# Side-chain swaps in an antibody Fv against an allene oxide cyclase barrel-like protein

The target is an allene oxide cyclase barrel-like domain-containing protein from Actinomycetes: MATPIRLVSRRTRSTLPDMPTVGSTYVVLSDLFDDRGDAAGRGFATCSIVDVTAAGPVVAATMVLRLADGEIHYQRVFDRFGAYPRSGTGAILGGTGAYRDVLGEVEATWPDADQVDVVIHQVAGARG

The starting Fv, numbered sequentially along each chain, is: VH: EVQLVESGGGLVQPGGSLRLSCAASGFTLSYYMMHWVRQAPGKGLEWVASIWPSFGVTYYADSVKGRFTISADTSKNTAYLQMNSLRAEDTAVYYCARAMGSFFTDDNEEYWGQGTLVTVSS VL: DIQMTQSPSSLSASVGDRVTITCRASQSIDDDLAWYQQKPGKAPKLLIYSASTLQSGVPSRFSGSRSGTDFTLTISSLQPEDFATYYCQQAYDAEYTFGQGTKVEIK

Here is the predicted structure of the unmutated complex.
Amino acid sequence: MATPIRLVSRRTRSTLPDMPTVGSTYVVLSDLFDDRGDAAGRGFATCSIVDVTAAGPVVAATMVLRLADGEIHYQRVFDRFGAYPRSGTGAILGGTGAYRDVLGEVEATWPDADQVDVVIHQVAGARG
Amino acid sequence: EVQLVESGGGLVQPGGSLRLSCAASGFTLSYYMMHWVRQAPGKGLEWVASIWPSFGVTYYADSVKGRFTISADTSKNTAYLQMNSLRAEDTAVYYCARAMGSFFTDDNEEYWGQGTLVTVSS
Amino acid sequence: DIQMTQSPSSLSASVGDRVTITCRASQSIDDDLAWYQQKPGKAPKLLIYSASTLQSGVPSRFSGSRSGTDFTLTISSLQPEDFATYYCQQAYDAEYTFGQGTKVEIK
Repeated sequence: MATPIRLVSRRTRSTLPDMPTVGSTYVVLSDLFDDRGDAAGRGFATCSIVDVTAAGPVVAATMVLRLADGEIHYQRVFDRFGAYPRSGTGAILGGTGAYRDVLGEVEATWPDADQVDVVIHQVAGARG
Repeated sequence: EVQLVESGGGLVQPGGSLRLSCAASGFTLSYYMMHWVRQAPGKGLEWVASIWPSFGVTYYADSVKGRFTISADTSKNTAYLQMNSLRAEDTAVYYCARAMGSFFTDDNEEYWGQGTLVTVSS
Repeated sequence: DIQMTQSPSSLSASVGDRVTITCRASQSIDDDLAWYQQKPGKAPKLLIYSASTLQSGVPSRFSGSRSGTDFTLTISSLQPEDFATYYCQQAYDAEYTFGQGTKVEIK
């Protein structure tokens, strides 16, 4: 198994409108830090509200993690918006540069409102 | 400081109508799911209706569907419960509550009002 | 419709006792279960959400657990302020069904 990549993401901007509807699209920007707290890159998310249920809005998001040596793209659904901590997983869509052959999943954990802990779990032997 | 204040309760005859208000302060009401929950004298809690004002979605308990309407006026930061075709079994203290956690603000706190009594009696 | 069967309907206990209240869902509701405390003449107060997560400011003697569709609220050492009625509530679907309540009384 490849060593997981660990990042901390802190949101810097969101374009979520005050009165969104199903079908609304917005962006979220973030700063990325490594496990030592040093700057590691930028995060870019495109989010769409695809449903609203009793558990809250359902948001489909594509995330781009722009790191020094390439990008990792992943996708997930956010639901059950509420209290912390929260967690969920996303599917890696692919990468660029050093990450061109990346496959696997991303684990995202919100210990509080200000921080997302991102763990990228690569499938062993996914080299090309 | 977050507060919820219910008003509009009182005595009404069966078949009558009443409108309850839930005035919110200290937060933006449209960003949260809001609930009405009732409690008949000596009985347990019963969920009545919910609204998420920013999305315009509403939910109703089967016991009130078609008779009650939940709504919100975001300019007044107030939620409402319009109760029509009232029955004796609707007699209860009615609470409004703000759900914890908001899509907009990531707030973990739940808040309840003090309740307002509705009595449906001939 | 999701039915929440809460037991017992009442119990008597002394300060310092371990108290256990159970709630069974009629179907799977994942961890979407909350526990509330209500004292006479007051609004309910949220104690536990997501089956086992303590609300801010709630004493650590309260805990919640899940085994399948069975949920348990435990008070490890009952205090004088804990004499109240307790409700479970499912938050899995839009119905937000409450259990019928458990009154905890002083022995």

All structures and effects described here are computed predictions, and none has been checked by experiment.

## Heavy-chain Phe103 to Tyr; light-chain Asp93 to Glu

Phe103 in CDR-H3 packs against the target's Leu16, Tyr26, Ile49, Pro57, Val59 and Phe81, while Asp93 in CDR-L3 grazes its Ala54. What happens when one gains a hydroxyl and the other a methylene?

The variant scores below its parent, the starting design. It has no reliable pose, so its contacts are unknown, but a hydroxyl may be costly to bury in so greasy a pocket.

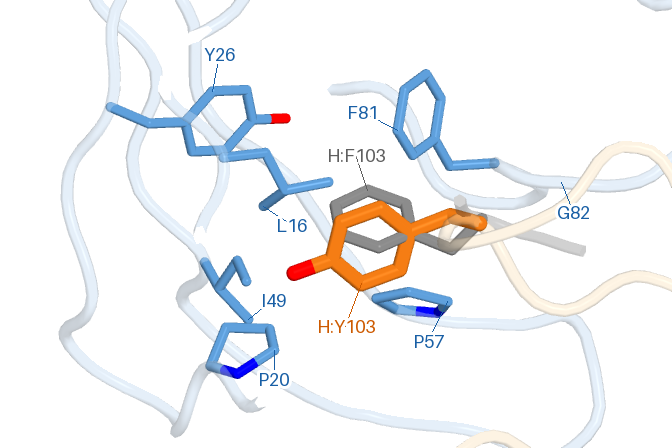
Heavy-chain Phe103 to Tyr near target Leu16, Ile49 and Phe81, with the old side chain gray, the new one orange and the target's residues blue. The close-ups each come from a single predicted structure, whose polar contacts are dashed; only those that persist from model to model count as bonds in the text.

## Heavy-chain Ser54 to Tyr, Phe103 to Ser, Phe104 to Trp and Asp106 to Asn

Ser54 in CDR-H2 rests on target Met19. Beside the pocket-filling Phe103, Phe104 covers target Leu16, Asp18 and Pro20, and Asp106 forms a salt bridge with target Arg11. Can larger rings elsewhere replace Phe103?

Predicted binding is much weaker, and no dependable pose emerges. Serine probably leaves the pocket unfilled, though any of the swaps could contribute.

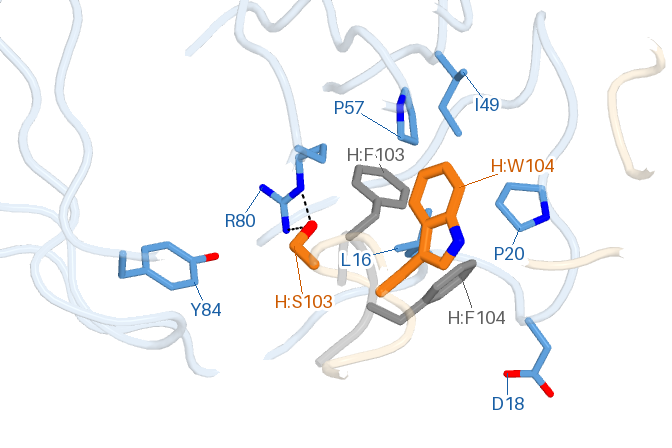
Heavy-chain Phe103 to Ser and Phe104 to Trp, with target Leu16, Pro20 and Ile49.

## Heavy-chain Phe55 to Ile, Tyr59 to Lys and Gly101 to Ser; light-chain Thr53 to Val

Phe55 in CDR-H2 lies against target Pro20, Ile49, Val52 and Pro57. Tyr59 skims target residues 52–54, Gly101 skims target Gly82 and Ala83, and Thr53 has no steady partner. Will a branched side chain serve in place of the ring?

The predicted effect is strongly negative, and the pose is uncertain. Phe55 had the most contact to lose, making its swap the leading suspect.

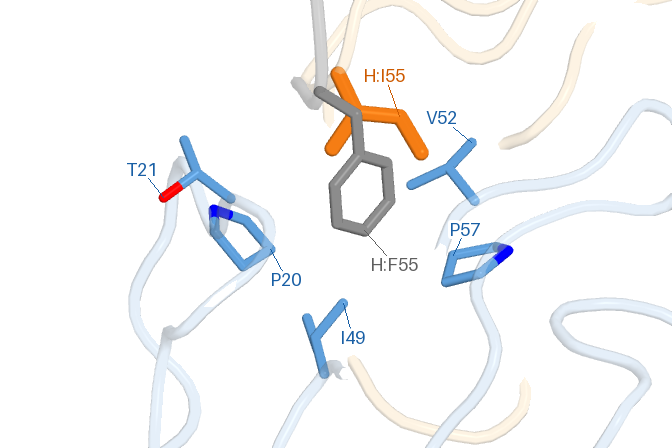
Heavy-chain Phe55 to Ile beside target Pro20, Ile49, Val52 and Pro57.

## Heavy-chain Phe55 to Val, Tyr59 to Thr and Asn108 to Leu; light-chain Tyr49 to Val

Phe55 and Tyr59 still sit by target Val52. Asn108 in CDR-H3 hydrogen-bonds to the backbone of target Tyr84, and both it and framework Tyr49 lean on target Ala83. How do smaller or less polar residues fare?

This set is expected to reduce affinity sharply. The model cannot place it with confidence, but valine offers less surface than either ring, and leucine's side chain cannot hydrogen-bond.

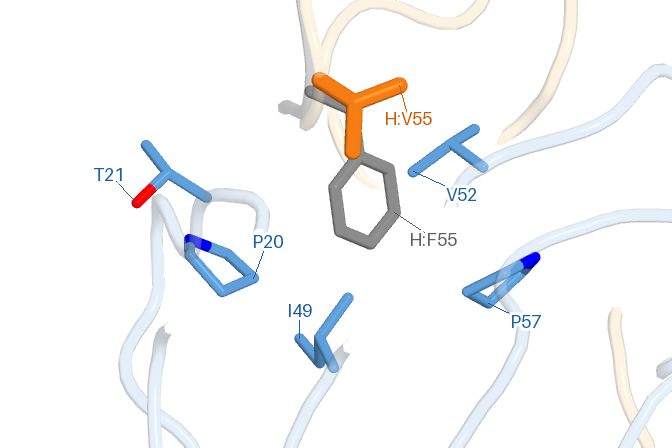
Heavy-chain Phe55 to Val, overlaid on the parent's pose, near target Pro20, Val52 and Pro57.

## Heavy-chain Ser54 to Arg; light-chain Tyr92 to Pro

Ser54 touches target Met19, and Tyr92 in CDR-L3 brushes target Arg80. What do a long cation and a rigid proline bring?

The variant is inferior by the score and lacks a trustworthy pose. Arginine may suit the nonpolar Met19 poorly, or proline may distort the light-chain loop.

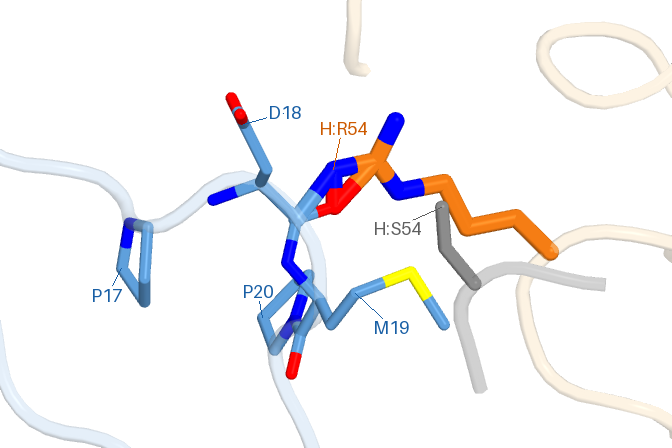
Heavy-chain Ser54 to Arg by target Asp18, Met19 and Pro20.

## Heavy-chain Phe103 to Ile and Phe104 to Gly

These neighbors share target Leu16, with Phe103 in the pocket and Phe104 reaching toward target Pro20. Can CDR-H3 spare both rings?

The variant scores far below the parent, with its placement unresolved. Much nonpolar surface is probably lost, and glycine may also loosen the loop.

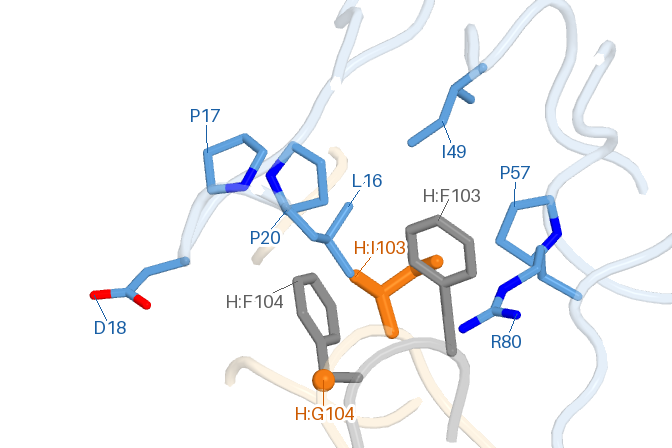
Heavy-chain Phe103 to Ile and Phe104 to Gly, with target Leu16, Pro20 and Pro57.

## Heavy-chain Asn108 to Ser; light-chain Asp93 to Leu

Asn108 bonds to the backbone of target Tyr84, whereas Asp93 only just reaches target Ala54. Does it matter if the first is shortened and the second made nonpolar?

Predicted binding is weaker, so the starting design remains the parent. No pose is firm enough to inspect, but serine may be too short to keep the hydrogen bond.

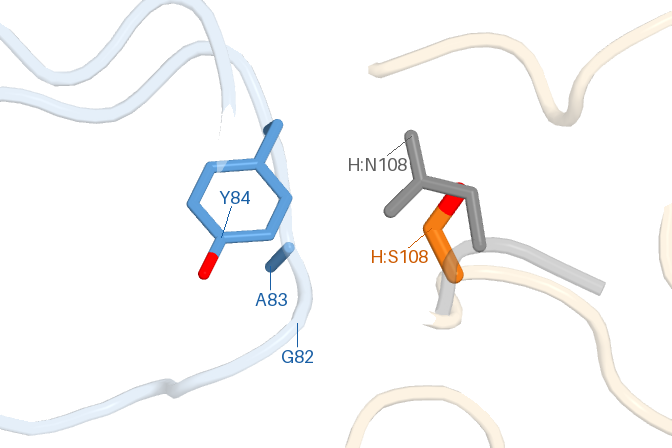
Heavy-chain Asn108 to Ser next to target Gly82, Ala83 and Tyr84.

## Heavy-chain Tyr31 to Arg, Gly101 to Arg and Phe104 to Leu; light-chain Asp32 to Glu

Tyr31 in CDR-H1 hydrogen-bonds to target Asp18, which Phe104 also touches. Gly101 makes little contact, and Asp32 in CDR-L1 pairs with target Arg80. What follows from two added positive charges, a leucine and a longer acid?

The swaps are expected to enhance affinity, and this variant becomes the parent. Arg31 forms a salt bridge with Asp18, Leu104 packs against target Leu16 and Tyr26, and Glu32 keeps the Arg80 bridge. Arg101 reaches target Ala55, though it sits near the like charge of Arg80. The new charge pair and rearranged packing may outweigh that repulsion, but no swap can be credited alone.

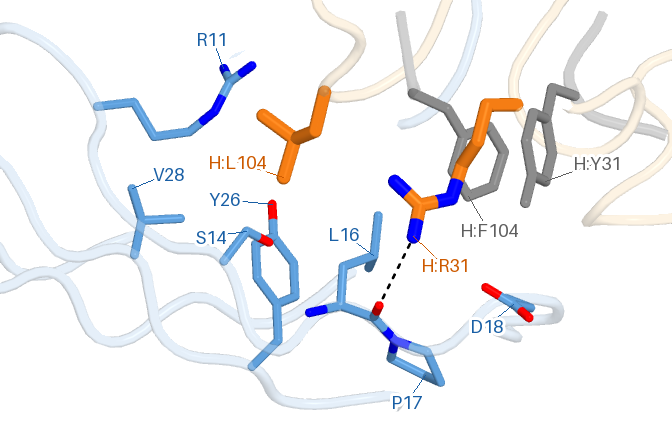
Heavy-chain Phe104 to Leu and Tyr31 to Arg, with target Leu16, Asp18 and Tyr26.

## Heavy-chain Asp106 to Ser; light-chain Ser50 to Asn

Asp106 bridges to target Arg11 but now also lies near the negative target Asp114. Ser50 in CDR-L2 grazes target Tyr84. Is the acid worth keeping?

The predicted effect is positive, and both swaps carry forward. Ser106 only skims the target, while Asn50 hydrogen-bonds to the backbone of target Ala83. That bond and the relief of repulsion may explain the gain, despite the loss of the salt bridges from both Asp106 and heavy-chain Arg31.

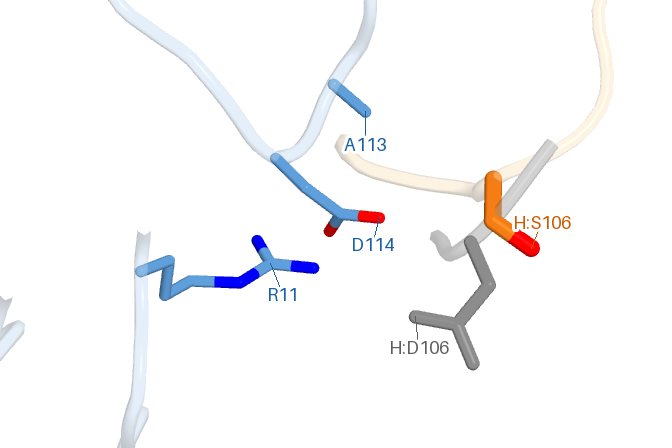
Heavy-chain Asp106 to Ser near target Arg11, Ala113 and Asp114.

## Heavy-chain Ser54 to Pro, Ser102 to Thr and Leu104 to Ala; light-chain Asn50 to Asp

Ser54 meets target Met19, Ser102 skims target Phe81 and Gly82, Leu104 packs against target Leu16, Tyr26 and Phe81, and Asn50 bonds to target Ala83. What do these changes in shape and charge do?

The variant is far inferior by the score. Pro54 adds contact with target Pro20 and Thr102 changes little, but Ala104 hardly reaches Leu16. Asp50, which cannot donate a side-chain hydrogen bond, loses Ala83, and heavy-chain Asn108 loses its backbone bonds too. These losses probably outweigh the restored salt bridge at heavy-chain Arg31.

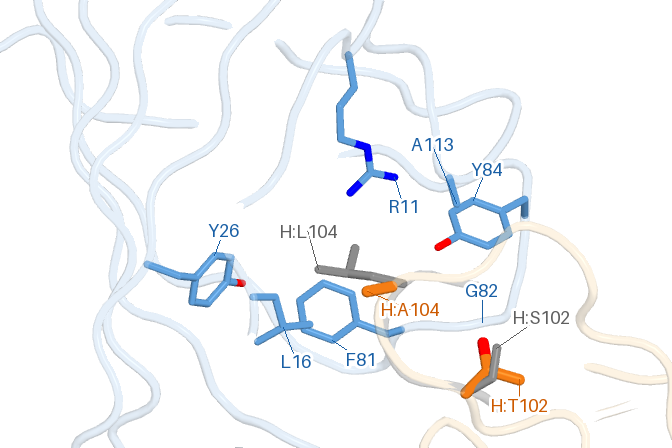
Heavy-chain Leu104 to Ala and Ser102 to Thr, with target Leu16, Tyr26 and Phe81.

## Light-chain Thr53 to Asn and Tyr96 to Phe

Thr53 in CDR-L2 has no steady contact, and Tyr96 in CDR-L3 now only brushes target Ala54. Can such peripheral swaps matter?

This variant scores above the parent and replaces it. Asn53 grazes target Tyr84 and Pro85, Phe96 still brushes Ala54, and heavy-chain Phe103 regains contact with target Tyr26. These small changes do not clearly explain the gain.

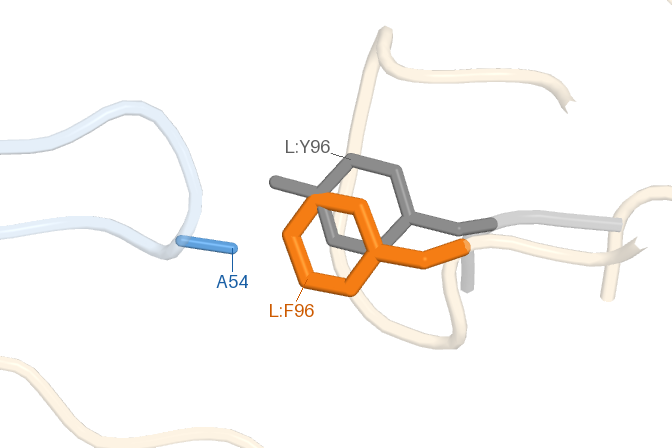
Light-chain Tyr96 to Phe beside target Ala54.

## Heavy-chain Phe55 to Gln; light-chain Tyr49 to Gln

Phe55 covers target Pro20, Thr21, Ile49, Val52 and Pro57. Tyr49 packs on target Ala83 and bonds to the backbone of target Tyr84. Can amides do the work of these rings?

Predicted binding is far weaker. Gln55 gains a hydrogen bond to the Pro20 backbone but leaves Ile49 and Pro57, and Gln49 only grazes target Gly82. Heavy-chain Val57, Met100 and Phe103 also lose contacts, suggesting that one new bond cannot repay so much packing.

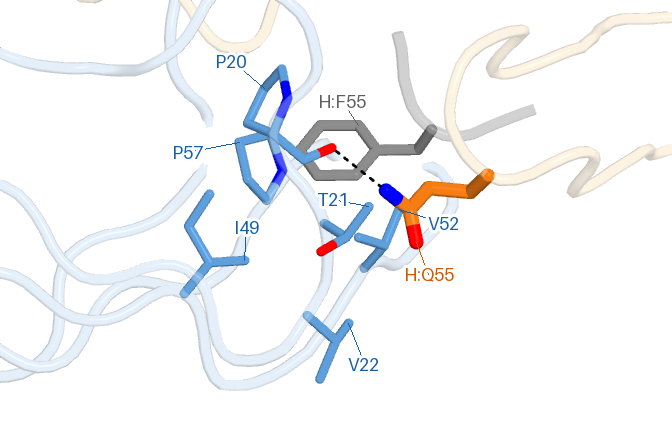
Heavy-chain Phe55 to Gln near target Pro20, Thr21, Ile49 and Val52.

## Heavy-chain Trp52 to Leu, Phe103 to Leu and Leu104 to Lys; light-chain Asn53 to Phe

Trp52 in CDR-H2 lies on target Gly56 and Pro57, Phe103 and Leu104 share target Leu16, Tyr26 and Phe81, and Asn53 skims target Pro85. How does this central patch respond to two leucines and a lysine?

The swaps are expected to reduce affinity greatly, and no convincing pose remains. Smaller side chains and a charge among nonpolar neighbors are plausible causes.

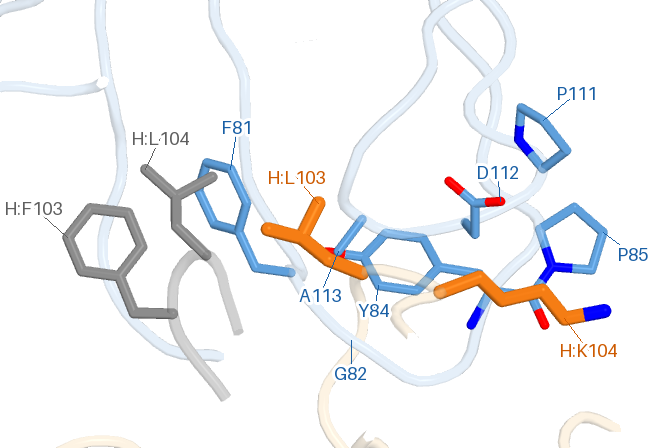
Heavy-chain Phe103 to Leu and Leu104 to Lys, overlaid on the parent's pose, with target Phe81, Gly82 and Tyr84.

## Heavy-chain Ser54 to Arg, Tyr59 to Lys and Ser106 to Asp; light-chain Glu32 to Thr

Ser54 touches target Met19, and Ser106 grazes target Asp114. Tyr59 now bonds to the backbone of target Thr53 and Ala54, and Glu32 pairs with target Arg80 and Arg86. What does redistributing charge achieve?

The predicted effect is heavily negative, with no settled pose. Threonine cannot form Glu32's salt bridges, and Asp106 may revive the repulsion from Asp114, although all four swaps remain suspects.

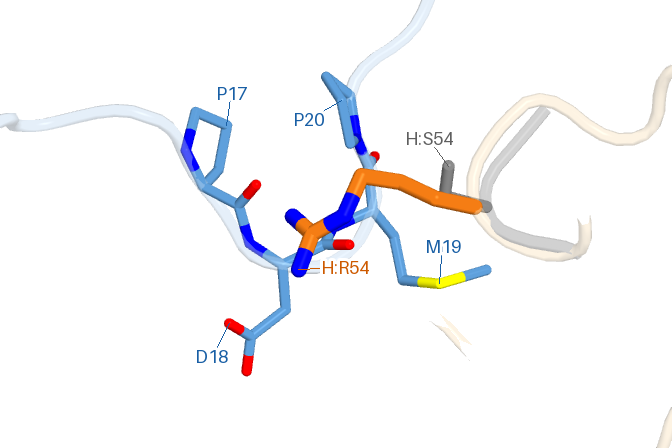
Heavy-chain Ser54 to Arg, overlaid on the parent's pose, near target Asp18, Met19 and Pro20.

## Heavy-chain Phe55 to Met; light-chain Ala94 to Trp

Phe55 spans the target from Pro20 to Pro57, while Ala94 in CDR-L3 just reaches target Ala54. Are a flexible hydrophobic residue and a new ring a fair trade?

The variant scores far below the parent. Met55 keeps target Val52 and Pro57 but loses Pro20, Thr21 and Ile49, and Trp94 adds no real contact. The patch appears to prefer a broad, flat ring.

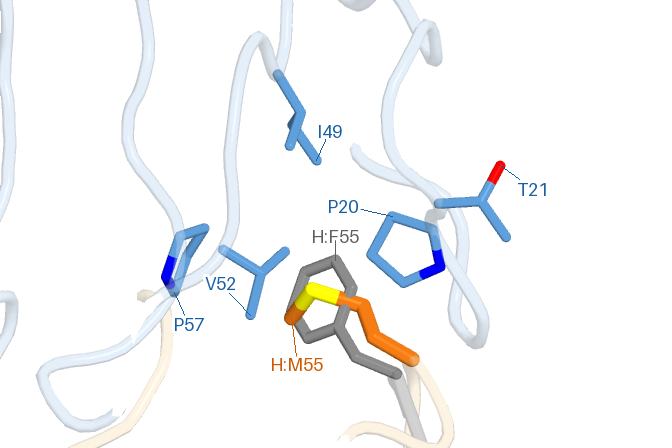
Heavy-chain Phe55 to Met with target Pro20, Ile49, Val52 and Pro57.

## Heavy-chain Ser54 to Thr, Arg101 to Gly and Leu104 to Phe; light-chain Asn50 to Ser

Ser54 rests on target Met19, Arg101 contacts target Ala54 and Ala55, Leu104 packs on target Leu16, Tyr26 and Phe81, and Asn50 bonds to target Ala83. What if the latter three return to their starting identities?

Predicted binding is much weaker, and the pose shifts. Thr54 touches target Pro20 instead, Gly101 has no steady contact, Phe104 keeps only Leu16, and Ser50 loses the hydrogen bond. The replaced residues probably help seat the Fv together.

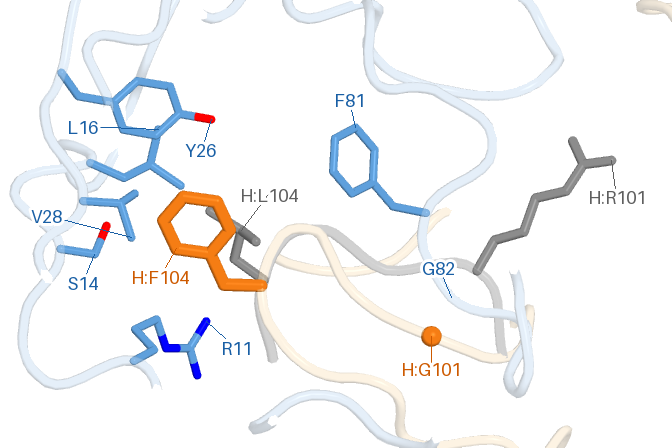
Heavy-chain Leu104 to Phe and Arg101 to Gly, with target Leu16, Tyr26 and Phe81.

## Heavy-chain Met33 to Gln, Ser54 to Ile and Glu109 to Arg; light-chain Ala91 to Leu

Met33 in CDR-H1 packs on target Ala54 and Ser54 on target Met19, while Glu109 and Ala91, in the two CDR3 loops, have no steady partners. What comes of an amide, a charge reversal and more nonpolar bulk?

The variant is superior by the score, and all four swaps are kept. Gln33 hydrogen-bonds to the Ala54 backbone, and Ile54 covers both Met19 and target Pro20. Leu91 grazes target Arg80, and Arg109 still has no partner. Heavy-chain Met100 gains a backbone bond to target Ala83, while heavy-chain Arg31 loses its hold on target Leu16 and Pro17. The added bonds and packing are plausible reasons, though none is isolated.

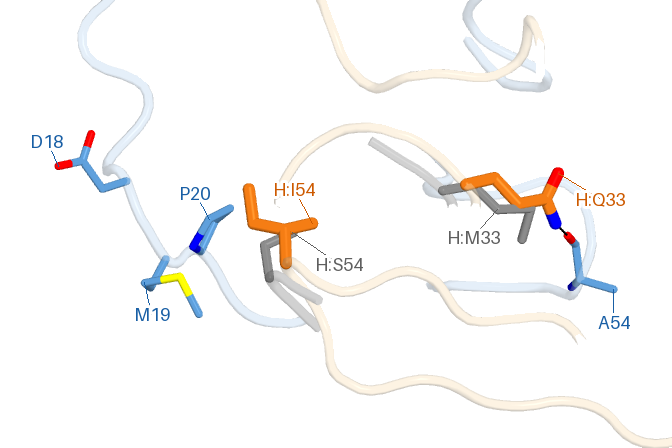
Heavy-chain Ser54 to Ile and Met33 to Gln, with target Met19, Pro20 and Ala54.

## The resulting design and what the target wants

That variant is the best overall, with a confidently modelled interface and predicted binding far stronger than at the start. Its sequence is: VH: EVQLVESGGGLVQPGGSLRLSCAASGFTLSRYQMHWVRQAPGKGLEWVASIWPIFGVTYYADSVKGRFTISADTSKNTAYLQMNSLRAEDTAVYYCARAMRSFLTSDNREYWGQGTLVTVSS VL: DIQMTQSPSSLSASVGDRVTITCRASQSIDDELAWYQQKPGKAPKLLIYNASNLQSGVPSRFSGSRSGTDFTLTISSLQPEDFATYYCQQLYDAEFTFGQGTKVEIK

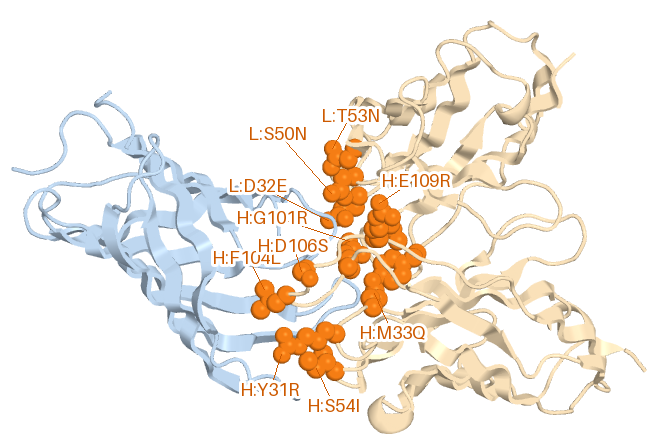
The whole final complex, with the target pale blue, the binder pale orange and side chains that differ from the start as orange spheres.

The predictions favor phenylalanine at heavy-chain 103, in the pocket of target Leu16, Ile49, Pro57, Val59 and Phe81, and at heavy-chain 55, across target Pro20, Ile49, Val52 and Pro57. Every variant replacing either ring scores lower, though always alongside other swaps. Around them, the favored heavy-chain residues are Trp52 and the medium-sized, nonpolar Ile54 and Leu104.

The target's exposed backbone appears to want hydrogen-bond partners. Heavy-chain Gln33, Trp52 and Tyr59 engage target Ala54, while heavy-chain Asn108 and light-chain Tyr49 and Asn50 engage target Ala83 and Tyr84. Heavy-chain Met100 and Ser102 add backbone-to-backbone bonds with target Ala83 and Phe81.

For charge, the predictions favor an acid at light-chain 32, facing target Arg80 and Arg86, and a neutral residue at heavy-chain 106, near target Asp114. Heavy-chain Arg101 is tolerated despite nearby positive charges. They disfavor shrinking the central rings, putting polar or charged groups on the nonpolar patch, and removing the donors that reach the target's backbone.